# Side chains at the interface of a profilin minibinder

A tyrosine on one of profilin's strands meets its designed partner in several ways at once: it hydrogen-bonds to the binder's backbone and to a side chain, and it rests against aromatic rings. This profilin, an actin-binding protein, comes from a ciliate (Ciliophora), and its partner is a 92-residue minibinder. All structures and outcomes here are model predictions, so experiments might show something different.

Target sequence: MVEGLARLGDELTKMNEWAKAVIFDHEGRVIASKGFNVDTKELTPYIHCLESRDVTIGSGFVLNKQHFDVHRFHPPLVYGRRGGPDEGEGIAICQALRDGSPVFGLITYELPILSARAVPQLIDFCRKHIGTVEIPAPN

Starting binder sequence: SAKEELERLIRNAVEVFRDDVLYYLKQNGIDTDGLKSLSDEDLSKVVFEELRKSPELLESFVRKFPANGYVDDTEEETEERIKLFRDFIKNN

Folding the sequences together gives this model.
Amino acid sequence: MVEGLARLGDELTKMNEWAKAVIFDHEGRVIASKGFNVDTKELTPYIHCLESRDVTIGSGFVLNKQHFDVHRFHPPLVYGRRGGPDEGEGIAICQALRDGSPVFGLITYELPILSARAVPQLIDFCRKHIGTVEIPAPN
Amino acid sequence: SAKEELERLIRNAVEVFRDDVLYYLKQNGIDTDGLKSLSDEDLSKVVFEELRKSPELLESFVRKFPANGYVDDTEEETEERIKLFRDFIKNN
């Protein structure tokens, strides 16, 4: 059990621009969620999504029974979209390290909210409420 | 210089959030069909020229796209950049 995370549900409700959110640990246990009924079976691929670029890009993601394409693989970040570039819903996942253990923040966001807005929000949220997030320069 | 800073902001957006940039251009009435295959460098040049033409487009771009990787800008930084870039565009 990840201690000190009891308030994450309240913090998620403050993120009005996020359509769906789920915070889960390295065993797929849900710590907090917002905006949908979490199917924990869907979370297993996310726990492993940073292990192989080609597998993750090739498979994409499934959340709430909807498939998302992966557009950028930049550990500890992966993000993408469903419904094409002009419509639909964005998705992003960020791994934070809390006392050495992975804890994941996974969100979706609907147009007009873009990844350029939501991904920095997710990083800040993870850093503020979950753990350390060290992100290599984008190049 | 203001020009160099604007070019840097555009380059970050194109390199890190390319699909968002294309969506943004399309929503603002710019035809993106011929832009999808461009290099990051060439797309950045197109974006630069479009922002030069329209102060409103420039302001909205600065508000939507971070200047430095994945780091969200403060409201103060955003407003300062908008002022800097609007003054640059007006004076070129």

That tyrosine is the target's Tyr79, and the site extends from its sheet to a neighboring helix and nearby loops. Each trial makes substitutions in the template, meaning the best design so far.

## Trial 1: tyrosine 70 to asparagine

One would expect the tyrosine 70 to asparagine variant to bind far more weakly than the template. From a binder loop, Tyr70 lies against the target's His74, Leu77, Tyr79, Val119, Ile123 and Ile135, and hydrogen-bonds to Arg72 and Tyr79. With asparagine, the binder has no reliable placement, probably because a small polar amide cannot fill this largely hydrophobic pocket.

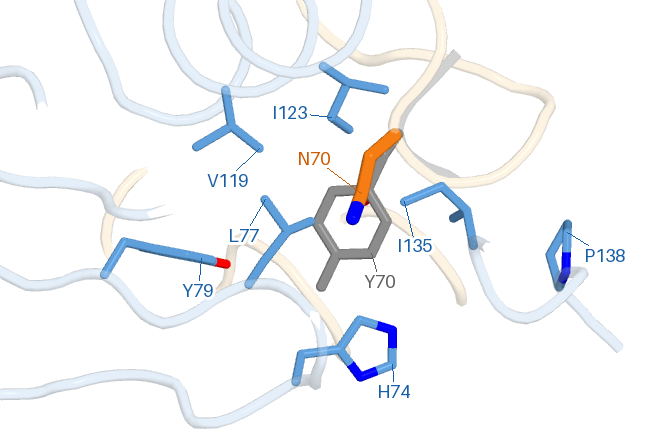
Binder tyrosine 70 (gray) to asparagine (orange), with target residues in blue, including His74, Tyr79 and Ile123. Throughout, dashed lines are the polar contacts of just the one model drawn; the text follows the consensus of the predictions, so the two can differ.

## Trial 2: aspartate 20 to valine

Applied to the template, aspartate 20 to valine strongly disfavors predicted binding. Asp20, in the binder's second helix, touches the target's Leu114 and Ser115 and hydrogen-bonds to the backbone of Ser115 and Ala116. A carboxylate suits the exposed backbone NH groups at the start of a helix like this one. Valine cannot accept hydrogen bonds, which may be why no convincing complex emerges.

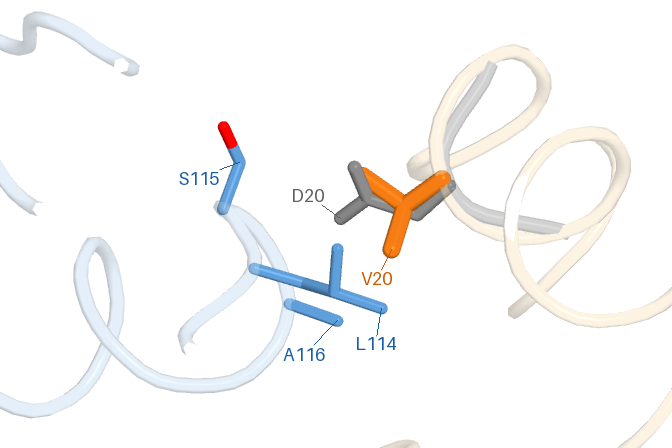
Aspartate 20 to valine, overlaid on the template's pose, beside target Leu114, Ser115 and Ala116.

## Trial 3: proline 66 to leucine

In the predictions, proline 66 to leucine appears to compromise binding severely. This binder loop residue only grazes the target's Ala116 and Pro120, yet replacing it leaves the docking uncertain. Such light contacts do not explain the loss, though proline's rigid ring may help shape the loop that carries the binder's Tyr70.

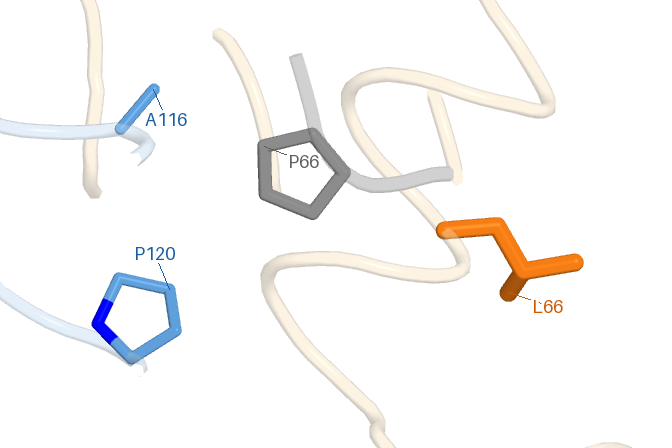
Proline 66 to leucine, near target Ala116 and Pro120.

## Trial 4: valine 16 to leucine

Modelled binding strength for the valine 16 to leucine variant seems far higher than for the template. At this position in the binder's first helix, both residues touch the target's Pro138 and make a backbone hydrogen bond to its Tyr79. Elsewhere, binder Tyr70 loses its hydrogen bond to target Arg72. The longer leucine may fill the space better, but the contacts alone do not account for the gain. Leu16 joins the template.

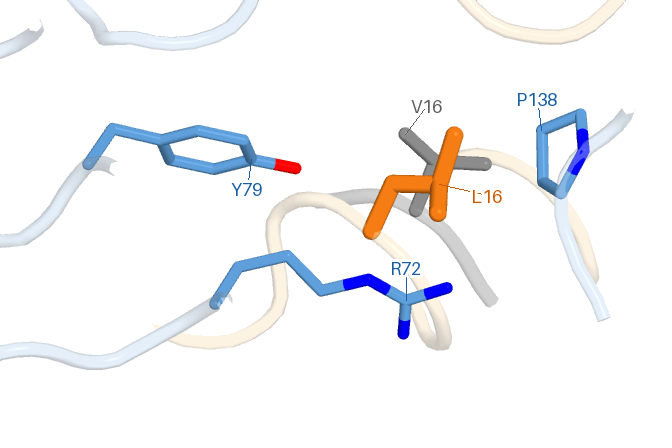
Valine 16 to leucine, with target Arg72, Tyr79 and Pro138.

## Trial 5: tyrosine 70 to phenylalanine

The tyrosine 70 to phenylalanine variant is predicted to bind about as well as the template. Phenylalanine keeps the same pocket neighbors and gives up the hydrogen bond to target Tyr79, suggesting that the ring matters more than the hydroxyl. The template keeps tyrosine.

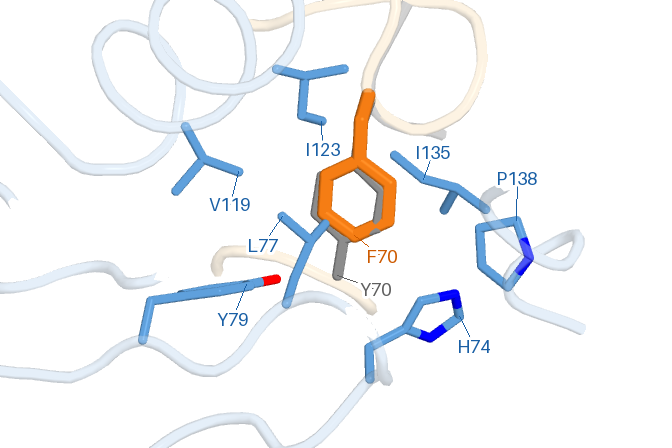
Tyrosine 70 to phenylalanine, among target residues including Leu77, Tyr79 and Val119.

## Trial 6: tyrosine 24 to valine

With tyrosine 24 changed to valine, binding is expected to increase relative to the template. Tyr24, in the binder's second helix, has no consistent contact with profilin, while valine just brushes the target's Leu114. A salt bridge also appears between binder Glu15 and target Arg72, so the benefit may be indirect, perhaps a small change in how the helices sit. Val24 is carried forward.

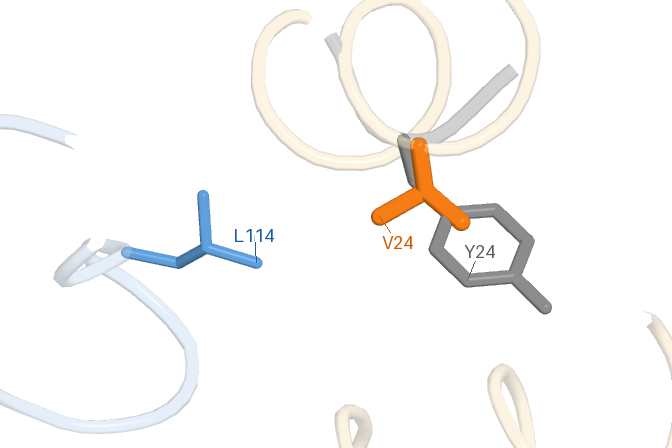
Tyrosine 24 to valine, beside target Leu114.

## Trial 7: aspartate 20 to proline

One would expect the aspartate 20 to proline variant to bind much more weakly than the template. Proline cannot reproduce aspartate's hydrogen bonds to the backbone of target Ser115 and Ala116, and it tends to distort helices. Either could explain why the binder finds no well-defined position.

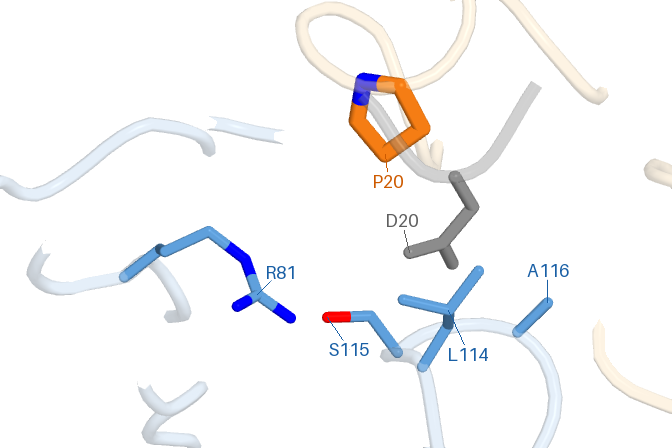
Aspartate 20 to proline, with target Arg81, Leu114, Ser115 and Ala116.

## Trial 8: aspartate 20 to lysine

Changing the template's aspartate 20 to lysine heavily disfavors computed binding. A long, positive side chain replaces the short, negative one that caps the target helix at Ser115 and Ala116, and no dependable arrangement results. Valine, proline and lysine differ widely, so the simplest inference is that all suffer from losing that cap.

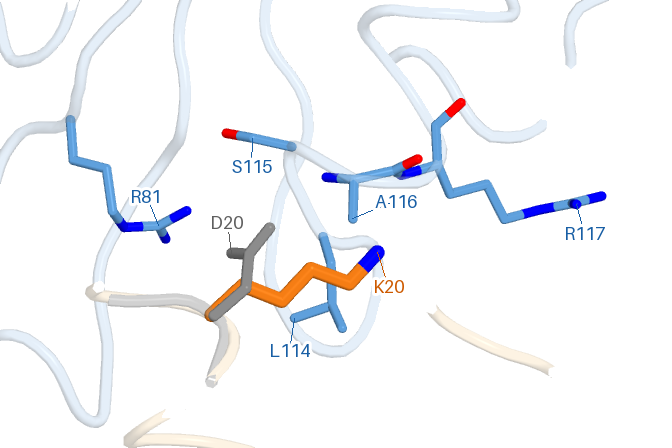
Aspartate 20 to lysine, overlaid on the template's pose, near target residues including Ser115, Ala116 and Arg117.

## Trial 9: tyrosine 70 to phenylalanine

In the model, tyrosine 70 to phenylalanine appears to be neutral on the template that now carries Val24. Again the ring keeps its pocket contacts while the hydrogen bond to target Tyr79 disappears, supporting the idea that this bond adds little. Tyr70 stays.

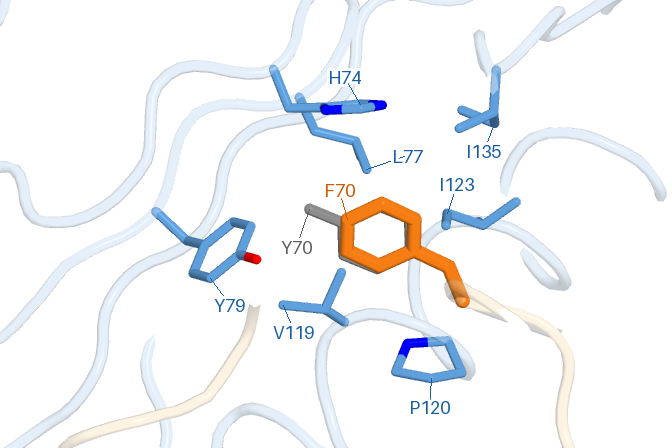
Tyrosine 70 to phenylalanine, with target residues including Tyr79, Pro120 and Ile135.

## Trial 10: phenylalanine 65 to alanine

Predicted binding strength for the phenylalanine 65 to alanine variant is lower than for the template. Phe65 reaches from a binder loop to the target's Ala116, whereas alanine makes no lasting contact. The ring probably helps by covering that small nonpolar patch.

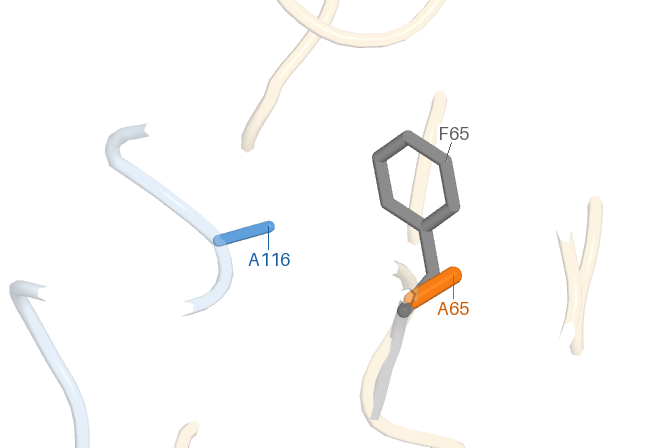
Phenylalanine 65 to alanine, next to target Ala116.

## Trial 11: aspartate 19 to histidine and aspartate 72 to leucine

The variant combining aspartate 19 to histidine with aspartate 72 to leucine probably binds better, according to the predictions. In the binder's second helix, Asp19 hydrogen-bonds to target His71, while His19 lies against both His71 and Arg81. In the binder's loop, Asp72 sits near the like charge of target Asp124, while Leu72 is uncharged and rests on target Pro120. Binder Tyr23 also picks up contact with target Asp86.

Better packing or reduced repulsion could contribute, but this trial cannot divide the credit. Both substitutions enter the template.

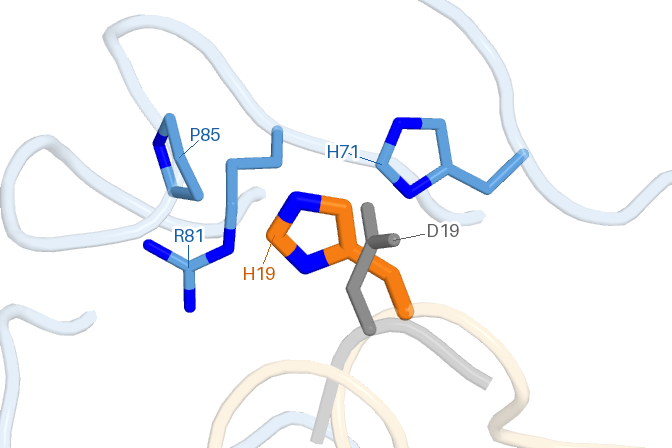
Aspartate 19 to histidine, with target His71, Arg81 and Pro85.

## Trial 12: leucine 16 to tyrosine and aspartate 20 to tyrosine

With leucine 16 to tyrosine and aspartate 20 to tyrosine together, binding is expected to fall sharply relative to the template. Binder Tyr16 keeps the links to target Tyr79 and Pro138, but touches His74 in place of Arg72. Binder Tyr20 leans on target Leu114 and Ala116 without aspartate's hydrogen bonds.

The changes spread: the binder's Glu15, His19 and Lys26 lose interactions with the target's Arg72, Arg81 and Asp86, respectively, while its Tyr23 gains contact with target Pro85 and its Tyr70 a hydrogen bond to target His74. Earlier trials make the loss of Asp20 a likely cause, though the effect of Tyr16 alone is unknown.

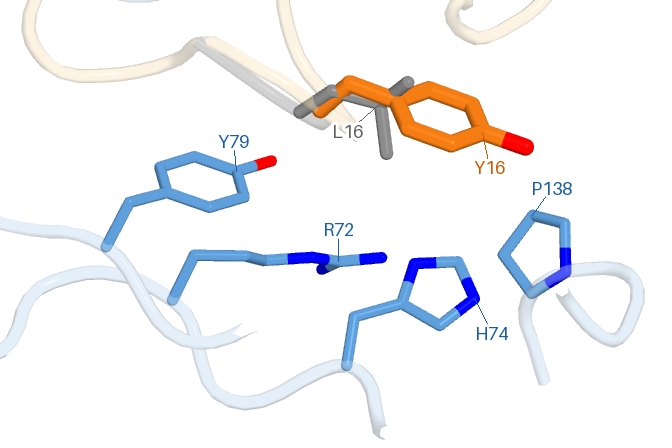
Leucine 16 to tyrosine, with target Arg72, His74, Tyr79 and Pro138.

## Trial 13: leucine 72 to glutamate

One would expect the leucine 72 to glutamate variant to bind about as tightly as the template. Glutamate still touches target Pro120, although it returns a negative charge to the neighborhood of target Asp124. That repulsion seems to cost little, at least for a flexible side chain, which weakens charge relief as an explanation for trial 11. Leu72 remains.

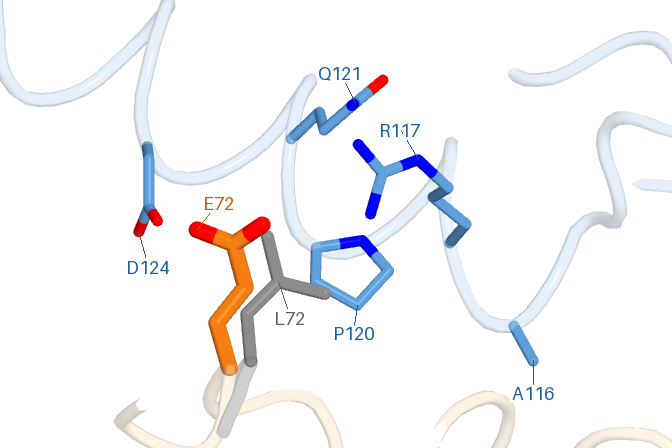
Leucine 72 to glutamate, near target residues including Pro120, Gln121 and Asp124.

## Trial 14: tyrosine 23 to leucine

Applied to the template, tyrosine 23 to leucine is roughly neutral for predicted binding. Tyr23, in the binder's second helix, lies against the target's Asp86, Leu111 and Leu114, while leucine meets Pro85 instead. Binder Lys26 likewise shifts its packing from target Asp86 to Pro85, and binder Tyr70 gains a hydrogen bond to target His74. Binder Glu15 loses its salt bridge to target Arg72, and binder His19 its contact with target Arg81. Gains and losses may balance, and the template keeps Tyr23.

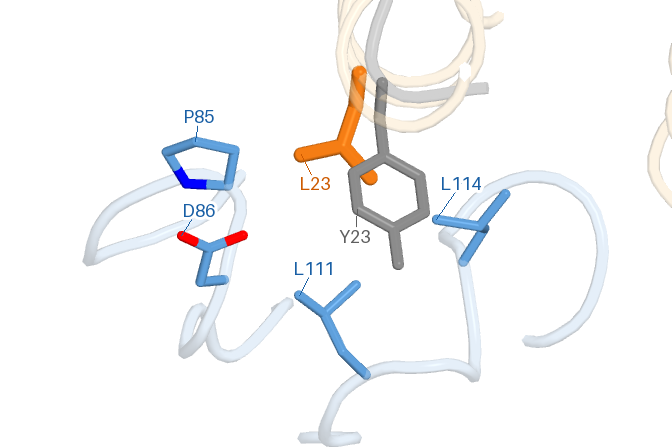
Tyrosine 23 to leucine, with target Pro85, Asp86, Leu111 and Leu114.

## Trial 15: phenylalanine 17 to glutamate

As modelled, phenylalanine 17 to glutamate appears to compromise binding badly. Phe17, in the loop after the binder's first helix, nestles against the target's Tyr79, Ser115 and Ala116. Glutamate keeps the latter contacts but loses Tyr79. The likely costs are lost aromatic packing and a charge placed where water has limited access.

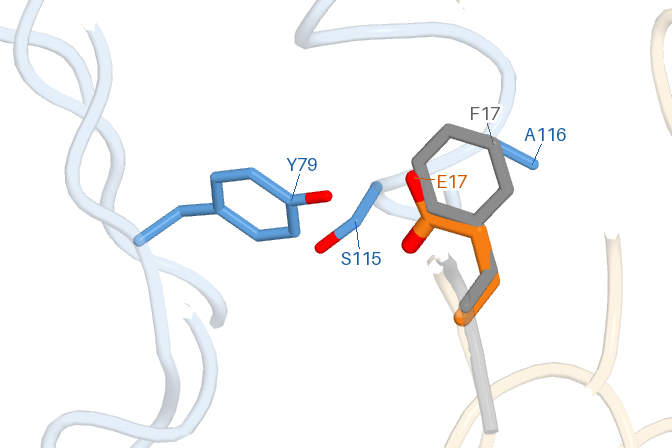
Phenylalanine 17 to glutamate, with target Tyr79, Ser115 and Ala116.

## Trial 16: tyrosine 70 to threonine

Computed binding strength for the tyrosine 70 to threonine variant seems lower than for the template. Of the target's pocket residues, threonine reaches only Ile123. Binder Leu72 gains contact with target Gln121, but the binder's Tyr23 and Lys64 lose theirs with target Asp86 and Leu114, respectively. As with asparagine, a small side chain apparently leaves the pocket underfilled.

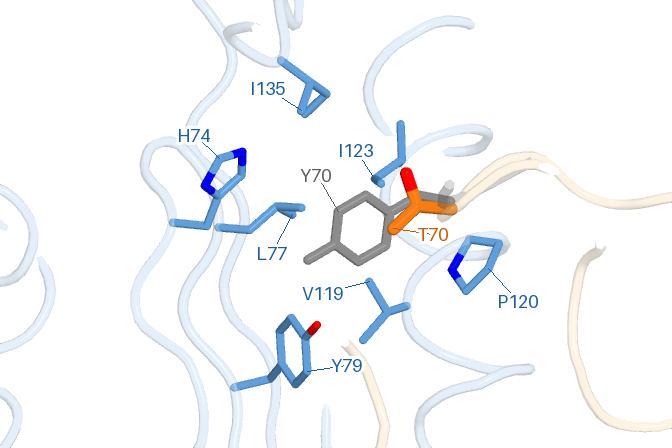
Tyrosine 70 to threonine, among target residues including Leu77, Tyr79 and Ile123.

## The resulting design

The best design overall comes from trial 11 and is predicted to bind far better than the start. It carries valine 16 to leucine, aspartate 19 to histidine, tyrosine 24 to valine and aspartate 72 to leucine.

Final binder sequence: SAKEELERLIRNAVELFRHDVLYVLKQNGIDTDGLKSLSDEDLSKVVFEELRKSPELLESFVRKFPANGYVLDTEEETEERIKLFRDFIKNN

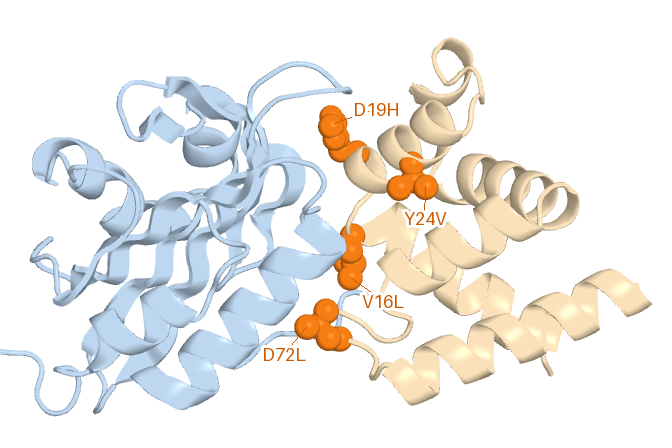
The final complex, with profilin pale blue, the binder pale orange and the side chains that differ from the start as orange spheres.

## What this profilin wants from a binder

The predictions favor an interface built on binder positions 17, 20 and 70. Phenylalanine at 17 packs against target Tyr79, aspartate at 20 caps the target helix at Ser115 and Ala116, and either tyrosine or phenylalanine at 70 fills the pocket between sheet and helix.

Around these anchors, they favor leucine over valine at binder position 16, valine over tyrosine at 24, and keeping Phe65 and Pro66 in the loop. Histidine at 19 and leucine at 72 are favored as a pair, although 72 also accepts glutamate, just as 23 accepts leucine. The substitutions to avoid are those that remove the carboxylate at 20, put a negative charge at 17, shrink the rings at 65 or 70, or give up the proline at 66.